# Designing a minibinder for a maltose acetyltransferase domain-containing protein

The target is a maltose acetyltransferase domain-containing protein from Bacteroidota.

Target sequence: MSEKEKMLSGLLYQAGDPELTADRIKARKLLKAYNLSDPEEIEERKGLLKKLIGKSGGNFWIEPPFQCDYGYNISVGDDVFINFNCLILDVVRVKLGIVCW

Starting binder sequence: QTIINGLDTDPPDGPELHGVLVRHERPDGSVLMAARSARSEAEADRVARQMIRELRREAGDEDAAVLVITTSRDPDGRITARIREVNR

Structure prediction before any mutation:
């Protein structure tokens, strides 16, 4: 099994694995762009979140600053609001329903 | 700061949920991790102990210090996180 397969299965895995490290760096670059983005550039912010978050419903929003490990393990439903200073450690699936966070 | 790990809140019909994450950095700098979920505090404690044993066996060090992060959702939907280091 790859280290990514181990991680997603809840098994012990090597966090320093090259694939996982590259995935975290990709997420970090998107997070940096998102957290430093102009609050008036709404479409740019939405585009960055769409690239980062694995699955999202309609009218989802995250108030920066925001941090996560991968992004692709995060699924959010419709009308989910996540307030500032949220850290999501999405080494396994994190699914958030229709609840303000 | 809100810390969320390993939680599945869909459907949100109110049972408590727990995400348990363990982490250990070996002397050579490599890092072992795992995350699993549980549906009660008792199960989360049992799962954490199991994960620590598995991690220590893989690390070859029965005394390895293990960082444990437990994220919990209560029936009201509140999220809390507890961080502890287990040295034995």
């Amino acid at each position: 099994m790859s280290e990514k397969e181990k991680m997603l299965s809840g098994l012990l895995y090597q966090a320093g694995d090259p694939e996982l490290t590259a995935d975290r760096i990709k997420a970090r670059k998107l997070l940096k762009a998102y957290n430093l983005s102009d609050p008036e550039e709404i479409e740019e912010r939405k585009g960055l979140l769409k690239k980062l978050i694995g699955k999202s419903g309609g009218n989802f929003w995250i108030e920066p600053p925001f941090q996560c490990d991968y992004g692709y393990n995060i699924s959010v439903g419709d009308d989910v609001f996540i307030n500032f200073n949220c850290l999501i450690l999405d080494v396994v699936r994190v699914k958030l329903g229709i609840v303000c966070w | 700061q809100t810390i969320i790990n390993g939680l599945d809140t869909d459907p949100p019909d109110g049972p408590e949920l727990h995400g348990v994450l363990v982490r250990h950095e070996r002397p050579d700098g490599s890092v072992l991790m795992a995350a699993r979920s549980a549906r009660s505090e008792a199960e989360a404690d049992r799962v954490a102990r199991q994960m620590i044993r598995e991690l220590r066996r893989e690390a070859g060090d029965e005394d390895a210090a293990v960082l444990v992060i437990t994220t919990s959702r209560d029936p009201d939907g509140r999220i809390t996180a507890r961080i502890r280091e287990v040295n034995r």

All structures and shifts in binding described here are computed predictions, unconfirmed by measurement.

## The first loop and the helix

Step 1. Is it true that N5→I + R26→Q in the binder would leave binding unaffected?

Result: No, predicted binding rises, and both changes are carried forward. The polar loop residue N5 only grazes target L89 and V94, whereas isoleucine packs against L89. Binder I4 and L7 also gain contact with target W101. Position 26 stays at the fringe of target Q14, so the new hydrophobic pairing is the likelier cause, though neither change is tested alone.

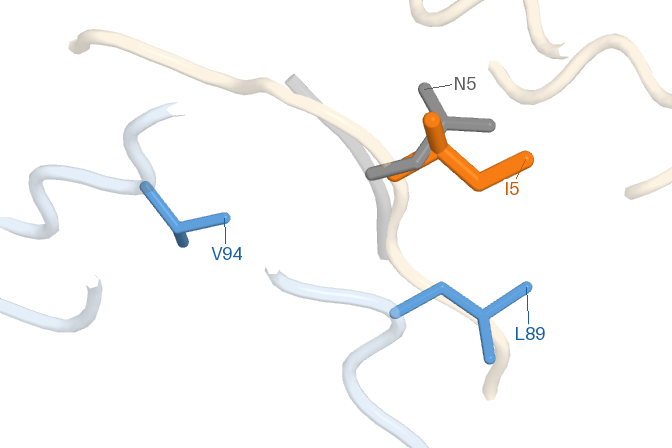
N5→I beside target L89 and V94, with the old side chain gray, the new one orange and target residues blue. Dashes in these pictures mark polar contacts in a single prediction; the text follows the consensus of the predictions, so the two can differ.

Step 2. Good or bad for binding: A48→E + I52→V + I83→T?

Result: Neither, by prediction, and the changes are set aside. Binder positions 48 and 52 in the helix and 83 in strand 5 make no lasting contact with the target before or after, which probably explains the tolerance.

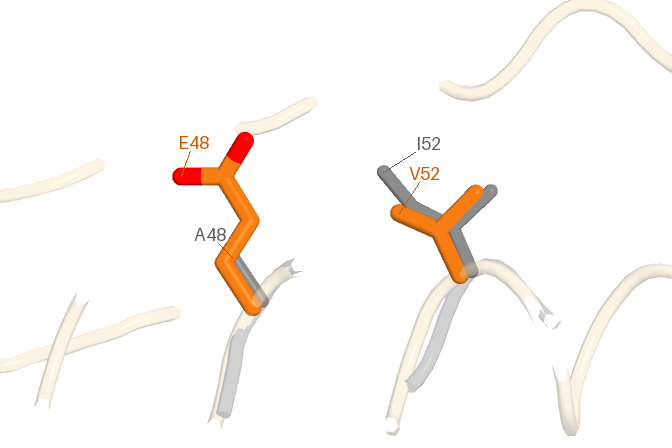
A48→E + I52→V, with no target residue near enough to draw.

Step 3. Which word fits binding by the E54→D + L55→Y variant: stronger or weaker?

Result: Much weaker, as modelled, so both are dropped. In the binder's helix, the shorter aspartate loses a faint contact with target L12, while tyrosine still lies against it. Farther off, binder T9 loses its hydrogen bond to target G97. The bulky ring may fit less well than leucine and shift the binder.

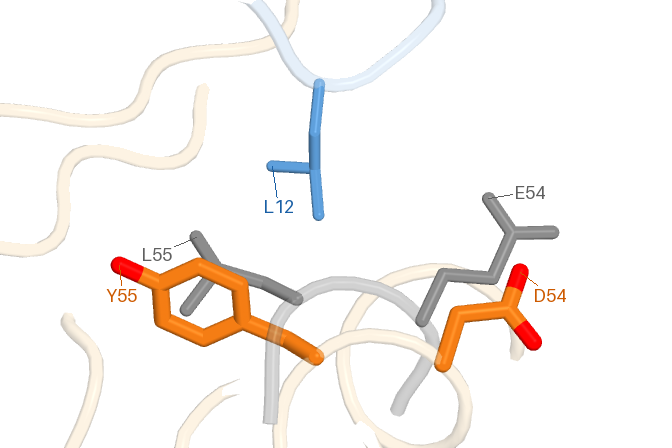
E54→D + L55→Y beside target L12.

## Strand 1 and the adjoining loop

Step 4. Relative to the best design so far, would I3→H + G6→T + L7→F be expected to raise or lower binding?

Result: Lower it, most likely, and the variant is discarded. Histidine trades packing against target L87 for a backbone hydrogen bond there and contact with W101, while binder position 6 stays marginal. Phenylalanine loses L7's backbone bonds to target R93 and K95, and binder T2 loses its own to target N85 and L87. The pairing between the chains seems to fray at both ends.

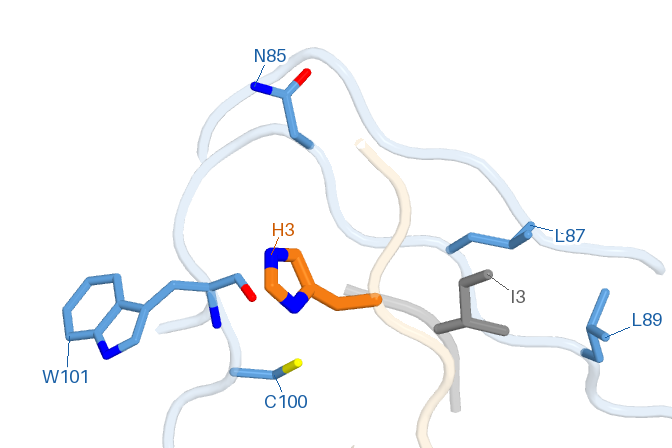
I3→H with target N85, L87, L89, C100 and W101.

Step 5. Does I5→T + I69→L weaken binding?

Result: Yes, it is predicted to, and neither is kept. Threonine still meets target L89 and adds a hydrogen bond to its backbone, but binder I4 and L7 lose target W101. Position 69 in strand 4 only brushes L89 either way. The added bond apparently cannot replace isoleucine's larger hydrophobic surface.

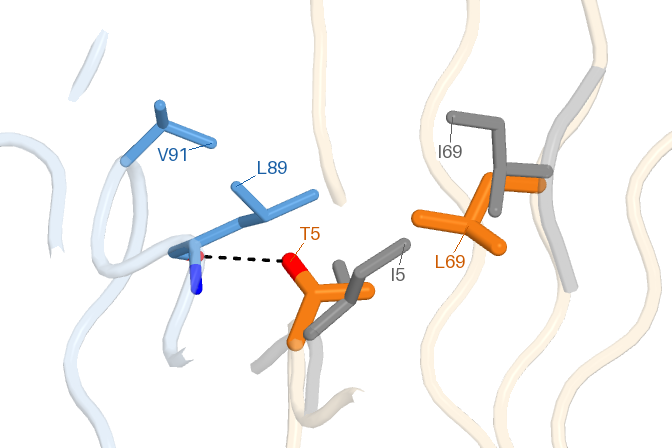
I5→T + I69→L near target L89 and V91.

## Around target L12, A15 and W101

Step 6. Is it true that A34→I + R73→E would leave binding unaffected?

Result: No, predicted binding drops sharply, and the pair is rejected. Binder A34 in strand 3 sits against target L12, while R73 in strand 4 lies on target I98 and W101 and hydrogen-bonds to the backbone of C100. The variant cannot be placed reliably on the target, so crowding at 34 and charge reversal at 73 remain only possible causes.

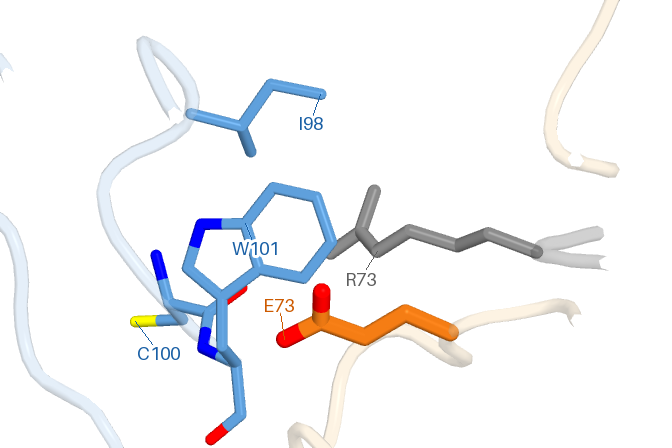
R73→E overlaid on the earlier design's pose, with target I98, C100 and W101.

Step 7. Good or bad for binding: I4→A + Q26→H + L55→K?

Result: Very bad, the prediction says, and none is retained. Alanine preserves strand 1's backbone bonds to target L87 and L89 but no longer reaches W101. Lysine scarcely meets target L12, and histidine loses a slight contact with target Q14. Giving up hydrophobic packing in two places plausibly accounts for the loss.

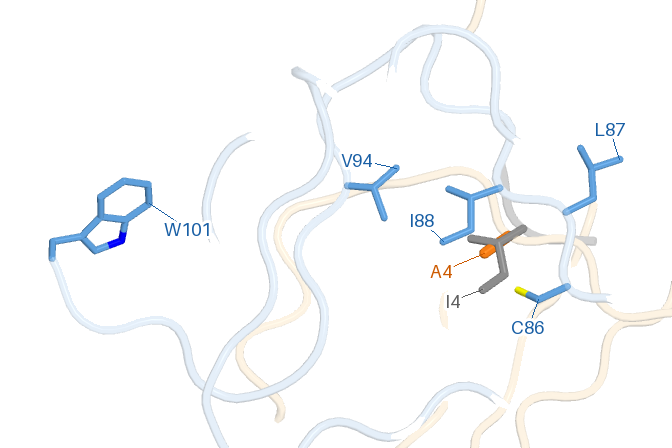
I4→A among target C86, L87, I88, V94 and W101.

Step 8. Is binding by the S30→W + V31→K + I69→R variant stronger or weaker?

Result: Far weaker, as computed, so it is set aside. Binder V31 pairs its backbone with target A15 and packs against it, while S30 and I69 skim target Q14 and L89, respectively. No dependable arrangement of the new complex emerges. Two positive charges beside nonpolar residues, or the large tryptophan, could be responsible.

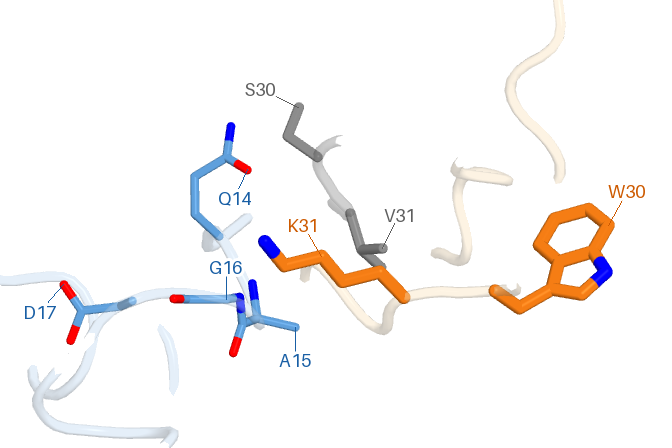
S30→W + V31→K overlaid on the earlier design's pose, with target Q14, A15, G16 and D17.

Step 9. Would L7→A + D10→N be expected to raise or lower binding relative to the best design so far?

Result: Probably lower it, so the loop stays as it is. Alanine keeps the backbone bond to target K95 but loses the one to R93 and the packing against W101. Binder R73 also loses target C100 and W101. Position 10 is peripheral in both forms, which suggests that the missing leucine matters more.

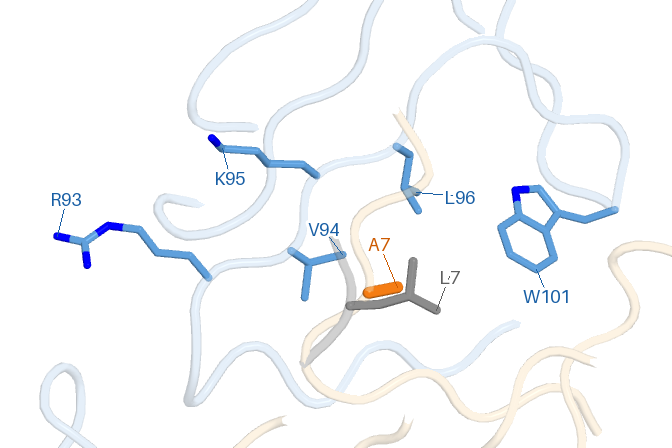
L7→A with target R93, V94, K95, L96 and W101.

Step 10. Does A34→F + I79→V weaken binding?

Result: Yes, severely in the prediction, and both are dropped. Beforehand, binder A34 rests on target L12 and I79 in strand 5 on target W101. Afterward, the binder's placement is too uncertain to read contacts. As in step 6, position 34 grows, hinting that it has little room, although trimming I79 may contribute.

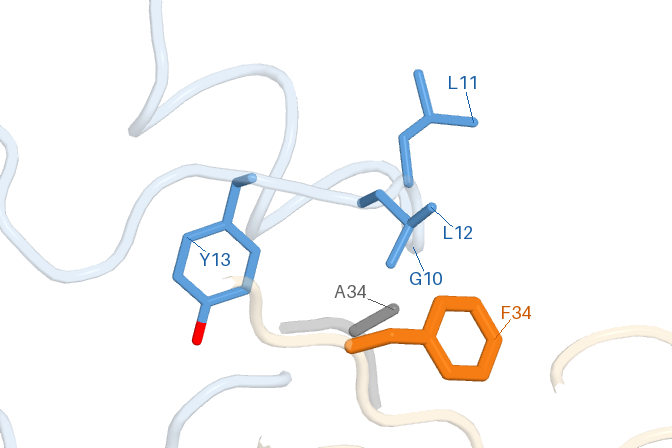
A34→F beside target G10, L11, L12 and Y13.

## The binder's middle strands

Step 11. Is it true that E16→Y + V22→I + I69→M would leave binding unaffected?

Result: No, computed binding rises, and all three join the best design so far. Methionine packs against target L89, which isoleucine hardly reaches, so its longer, flexible chain may fill a gap. In strand 2, binder I22 just brushes target L12 and Y16 has no stable contact. The individual contributions are not separated.

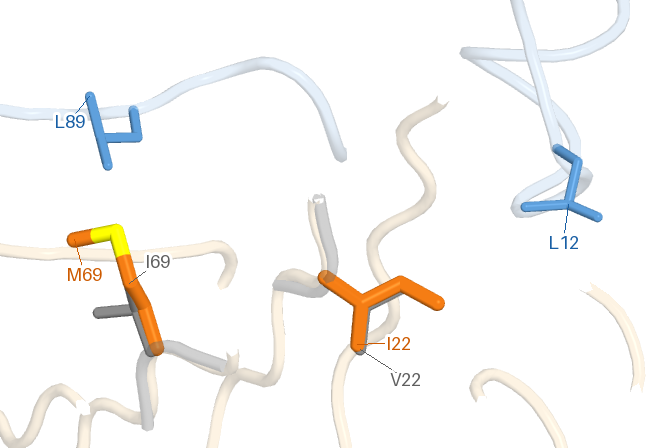
V22→I + I69→M with target L12 and L89.

Step 12. Good or bad for binding: V31→T + R36→E?

Result: Bad, by a large predicted margin, and neither is adopted. Threonine keeps valine's contacts with target A15 but brings a hydroxyl to a nonpolar spot. Glutamate touches target G10 without arginine's hydrogen bond to its backbone. A carboxylate cannot donate that bond, so this loss in strand 3 may be part of the cost.

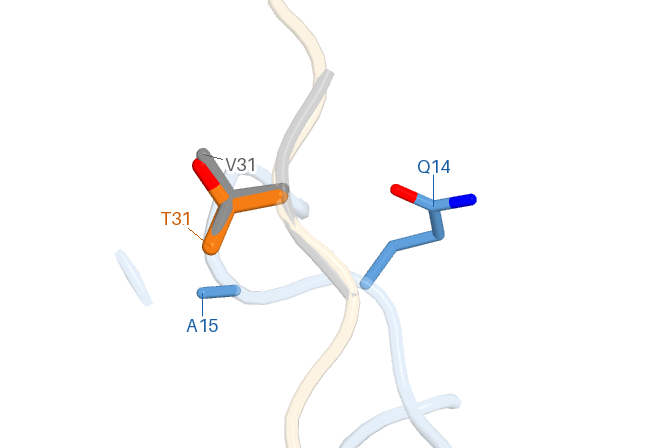
V31→T beside target Q14 and A15.

Step 13. Which describes binding by the R73→M + I83→T variant: stronger or weaker?

Result: Stronger, as modelled, and both are carried forward. Methionine gives up the hydrogen bond to target C100 but stays against I98 and W101, and binder I4 gains target C86 and V94. I83→T makes no lasting contact and is part of the neutral step 2. The likely benefit is therefore an uncharged side chain on a hydrophobic patch.

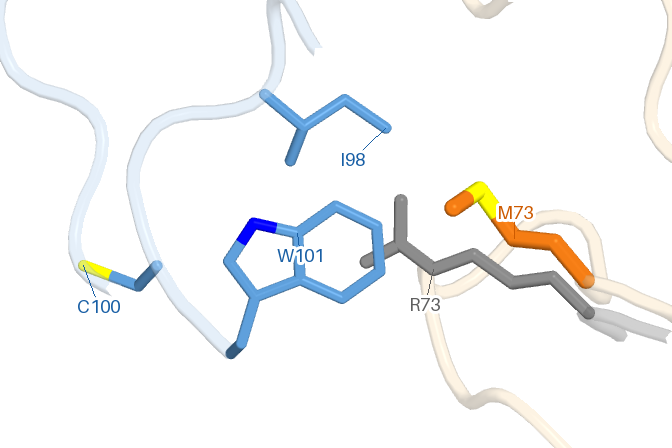
R73→M with target I98, C100 and W101.

Step 14. Compared with the best design so far, should T9→A + S30→A + M33→I raise or lower binding?

Result: It is expected to lower it greatly and is discarded. Alanine at 9 keeps the backbone bond to target K95 but loses the hydrogen bond to G97 and the packing with L96 and I98. Position 30 stays marginal. Isoleucine retains M33's contacts with target Y13 and A15, yet nearby binder R36 loses its bond to target G10. Either the loop or strand 3 could be at fault.

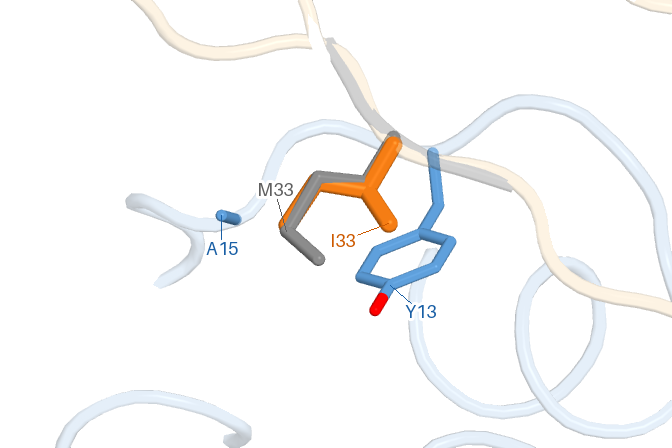
M33→I beside target Y13 and A15.

## Along the target's C-terminal stretch

Step 15. Does I3→M + I4→M + L21→I weaken binding?

Result: Yes, predicted binding falls, and none is kept. Binder M3 adds target L89, M4 swaps target V94 for L96, and I21 adds target V91. Meanwhile, binder T2 and M69 lose target C86 and L89, respectively, and binder D8 loses its salt bridge to target R93. These mixed contacts give no clear explanation, though β-branched isoleucines may support strand 1 better.

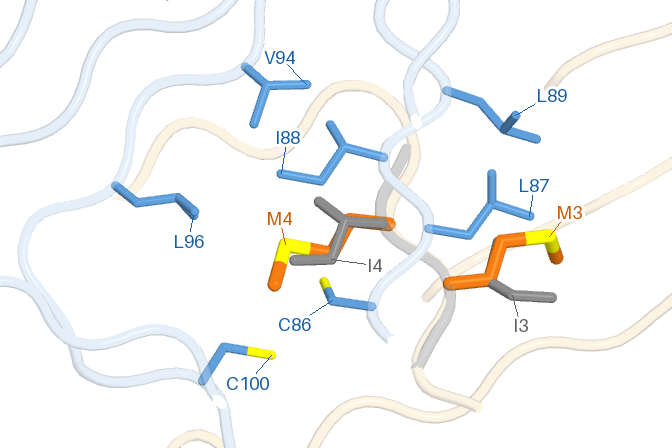
I3→M + I4→M with target residues including C86, L87, I88, L89, V94 and L96.

Step 16. Is it true that I5→S + T9→I would leave binding unaffected?

Result: No, modelled binding drops, and the pair is set aside. Serine touches target L89 and bonds to its backbone, as threonine does in step 5. Isoleucine at 9 keeps target K95 and L96 but loses G97 and I98. A polar residue at 5 again looks unfavorable, although position 9 may share the cost.

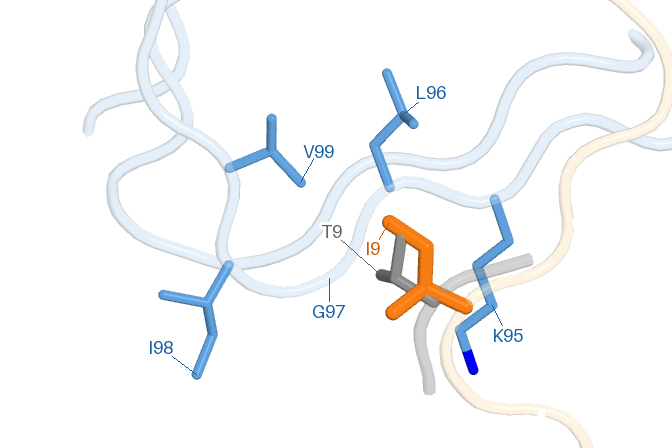
T9→I with target K95, L96, G97, I98 and V99.

Step 17. Good or bad for binding: D8→N + L21→R + E54→D?

Result: Neither, as predicted, so the best design so far stands. Asparagine stays against target K95 but loses the salt bridge to R93. Position 21 moves from target L89 to V91, and 54 still only grazes target L12. The salt bridge appears dispensable, unless another change compensates, and the tolerated E54→D points to L55→Y as the trouble in step 3.

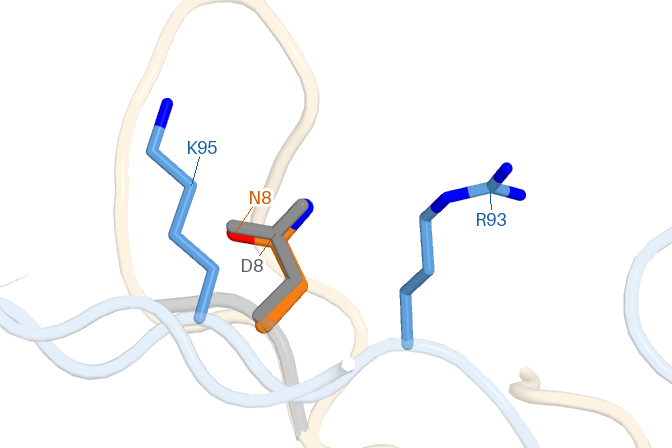
D8→N beside target R93 and K95.

Step 18. Is binding by the D8→K + T9→F variant stronger or weaker?

Result: Neither, since predicted binding is about equal, and the changes are not adopted. Lysine lies against target R93 and K95 with no salt bridge, again suggesting that it matters little. Phenylalanine loses target G97 and I98 but keeps K95 and L96 and gains V99. Extra packing may offset the missing hydrogen bond.

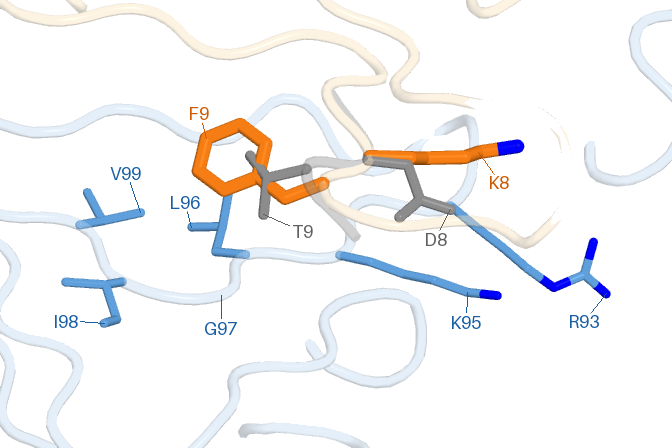
D8→K + T9→F with target R93, K95, L96, G97, I98 and V99.

Step 19. Does L7→W + M33→I + M73→R weaken binding?

Result: Yes, the predicted loss is large, and all three are rejected. Tryptophan adds contact with target L96 and W101, but binder I4 loses target C86 and V94, and binder D8 its salt bridge. Arginine undoes part of step 13 and loses target I98. Isoleucine keeps target Y13 and A15, so its contacts reveal no fault, yet its presence here and in step 14 makes it suspect.

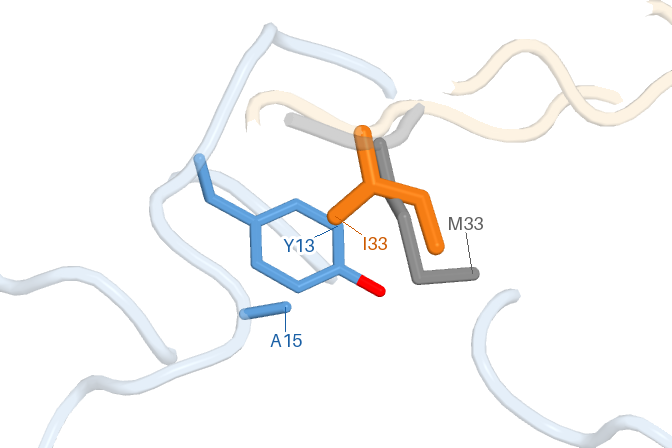
M33→I with target Y13 and A15.

## The whole interface

The best design overall comes from step 13 and carries N5→I + E16→Y + V22→I + R26→Q + I69→M + R73→M + I83→T. It is predicted to bind far better than the start, with a confidently modelled interface.

Final binder sequence: QTIIIGLDTDPPDGPYLHGVLIRHEQPDGSVLMAARSARSEAEADRVARQMIRELRREAGDEDAAVLVMTTSMDPDGRITARTREVNR

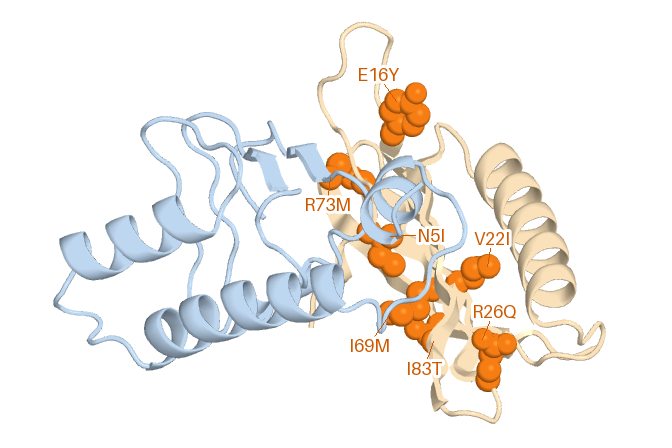
The final complex, with the target pale blue, the binder pale orange and side chains that differ from the start as orange spheres.

The predictions favor a binder that pairs its backbone with two stretches of the target. Binder T2, I4, L7 and T9 bond to target N85, L87, L89 and K95, while binder V31 and M33 bond to target A15 and Y13. Because every step combines changes, the side-chain preferences are inferences.

Along the first stretch, the predictions favor isoleucines at binder positions 3 to 5, leucine at 7, and methionines at 69 and 73, the former against target L89 and the latter against target I98 and W101. Threonine suits binder position 9, where phenylalanine also seems tolerated, and position 8 need not be acidic. Along the second, they favor binder V31, an unbranched M33, a small A34 and L55 against target L12, and R36 donating a hydrogen bond to target G10.

They argue against bulk at binder position 34, polar side chains at 5 or 31, alanine or aromatic rings at 7, alanine at 4, and tyrosine or lysine at 55. At positions 5 and 73, well-fitted hydrophobic packing appears to be worth more than an extra hydrogen bond.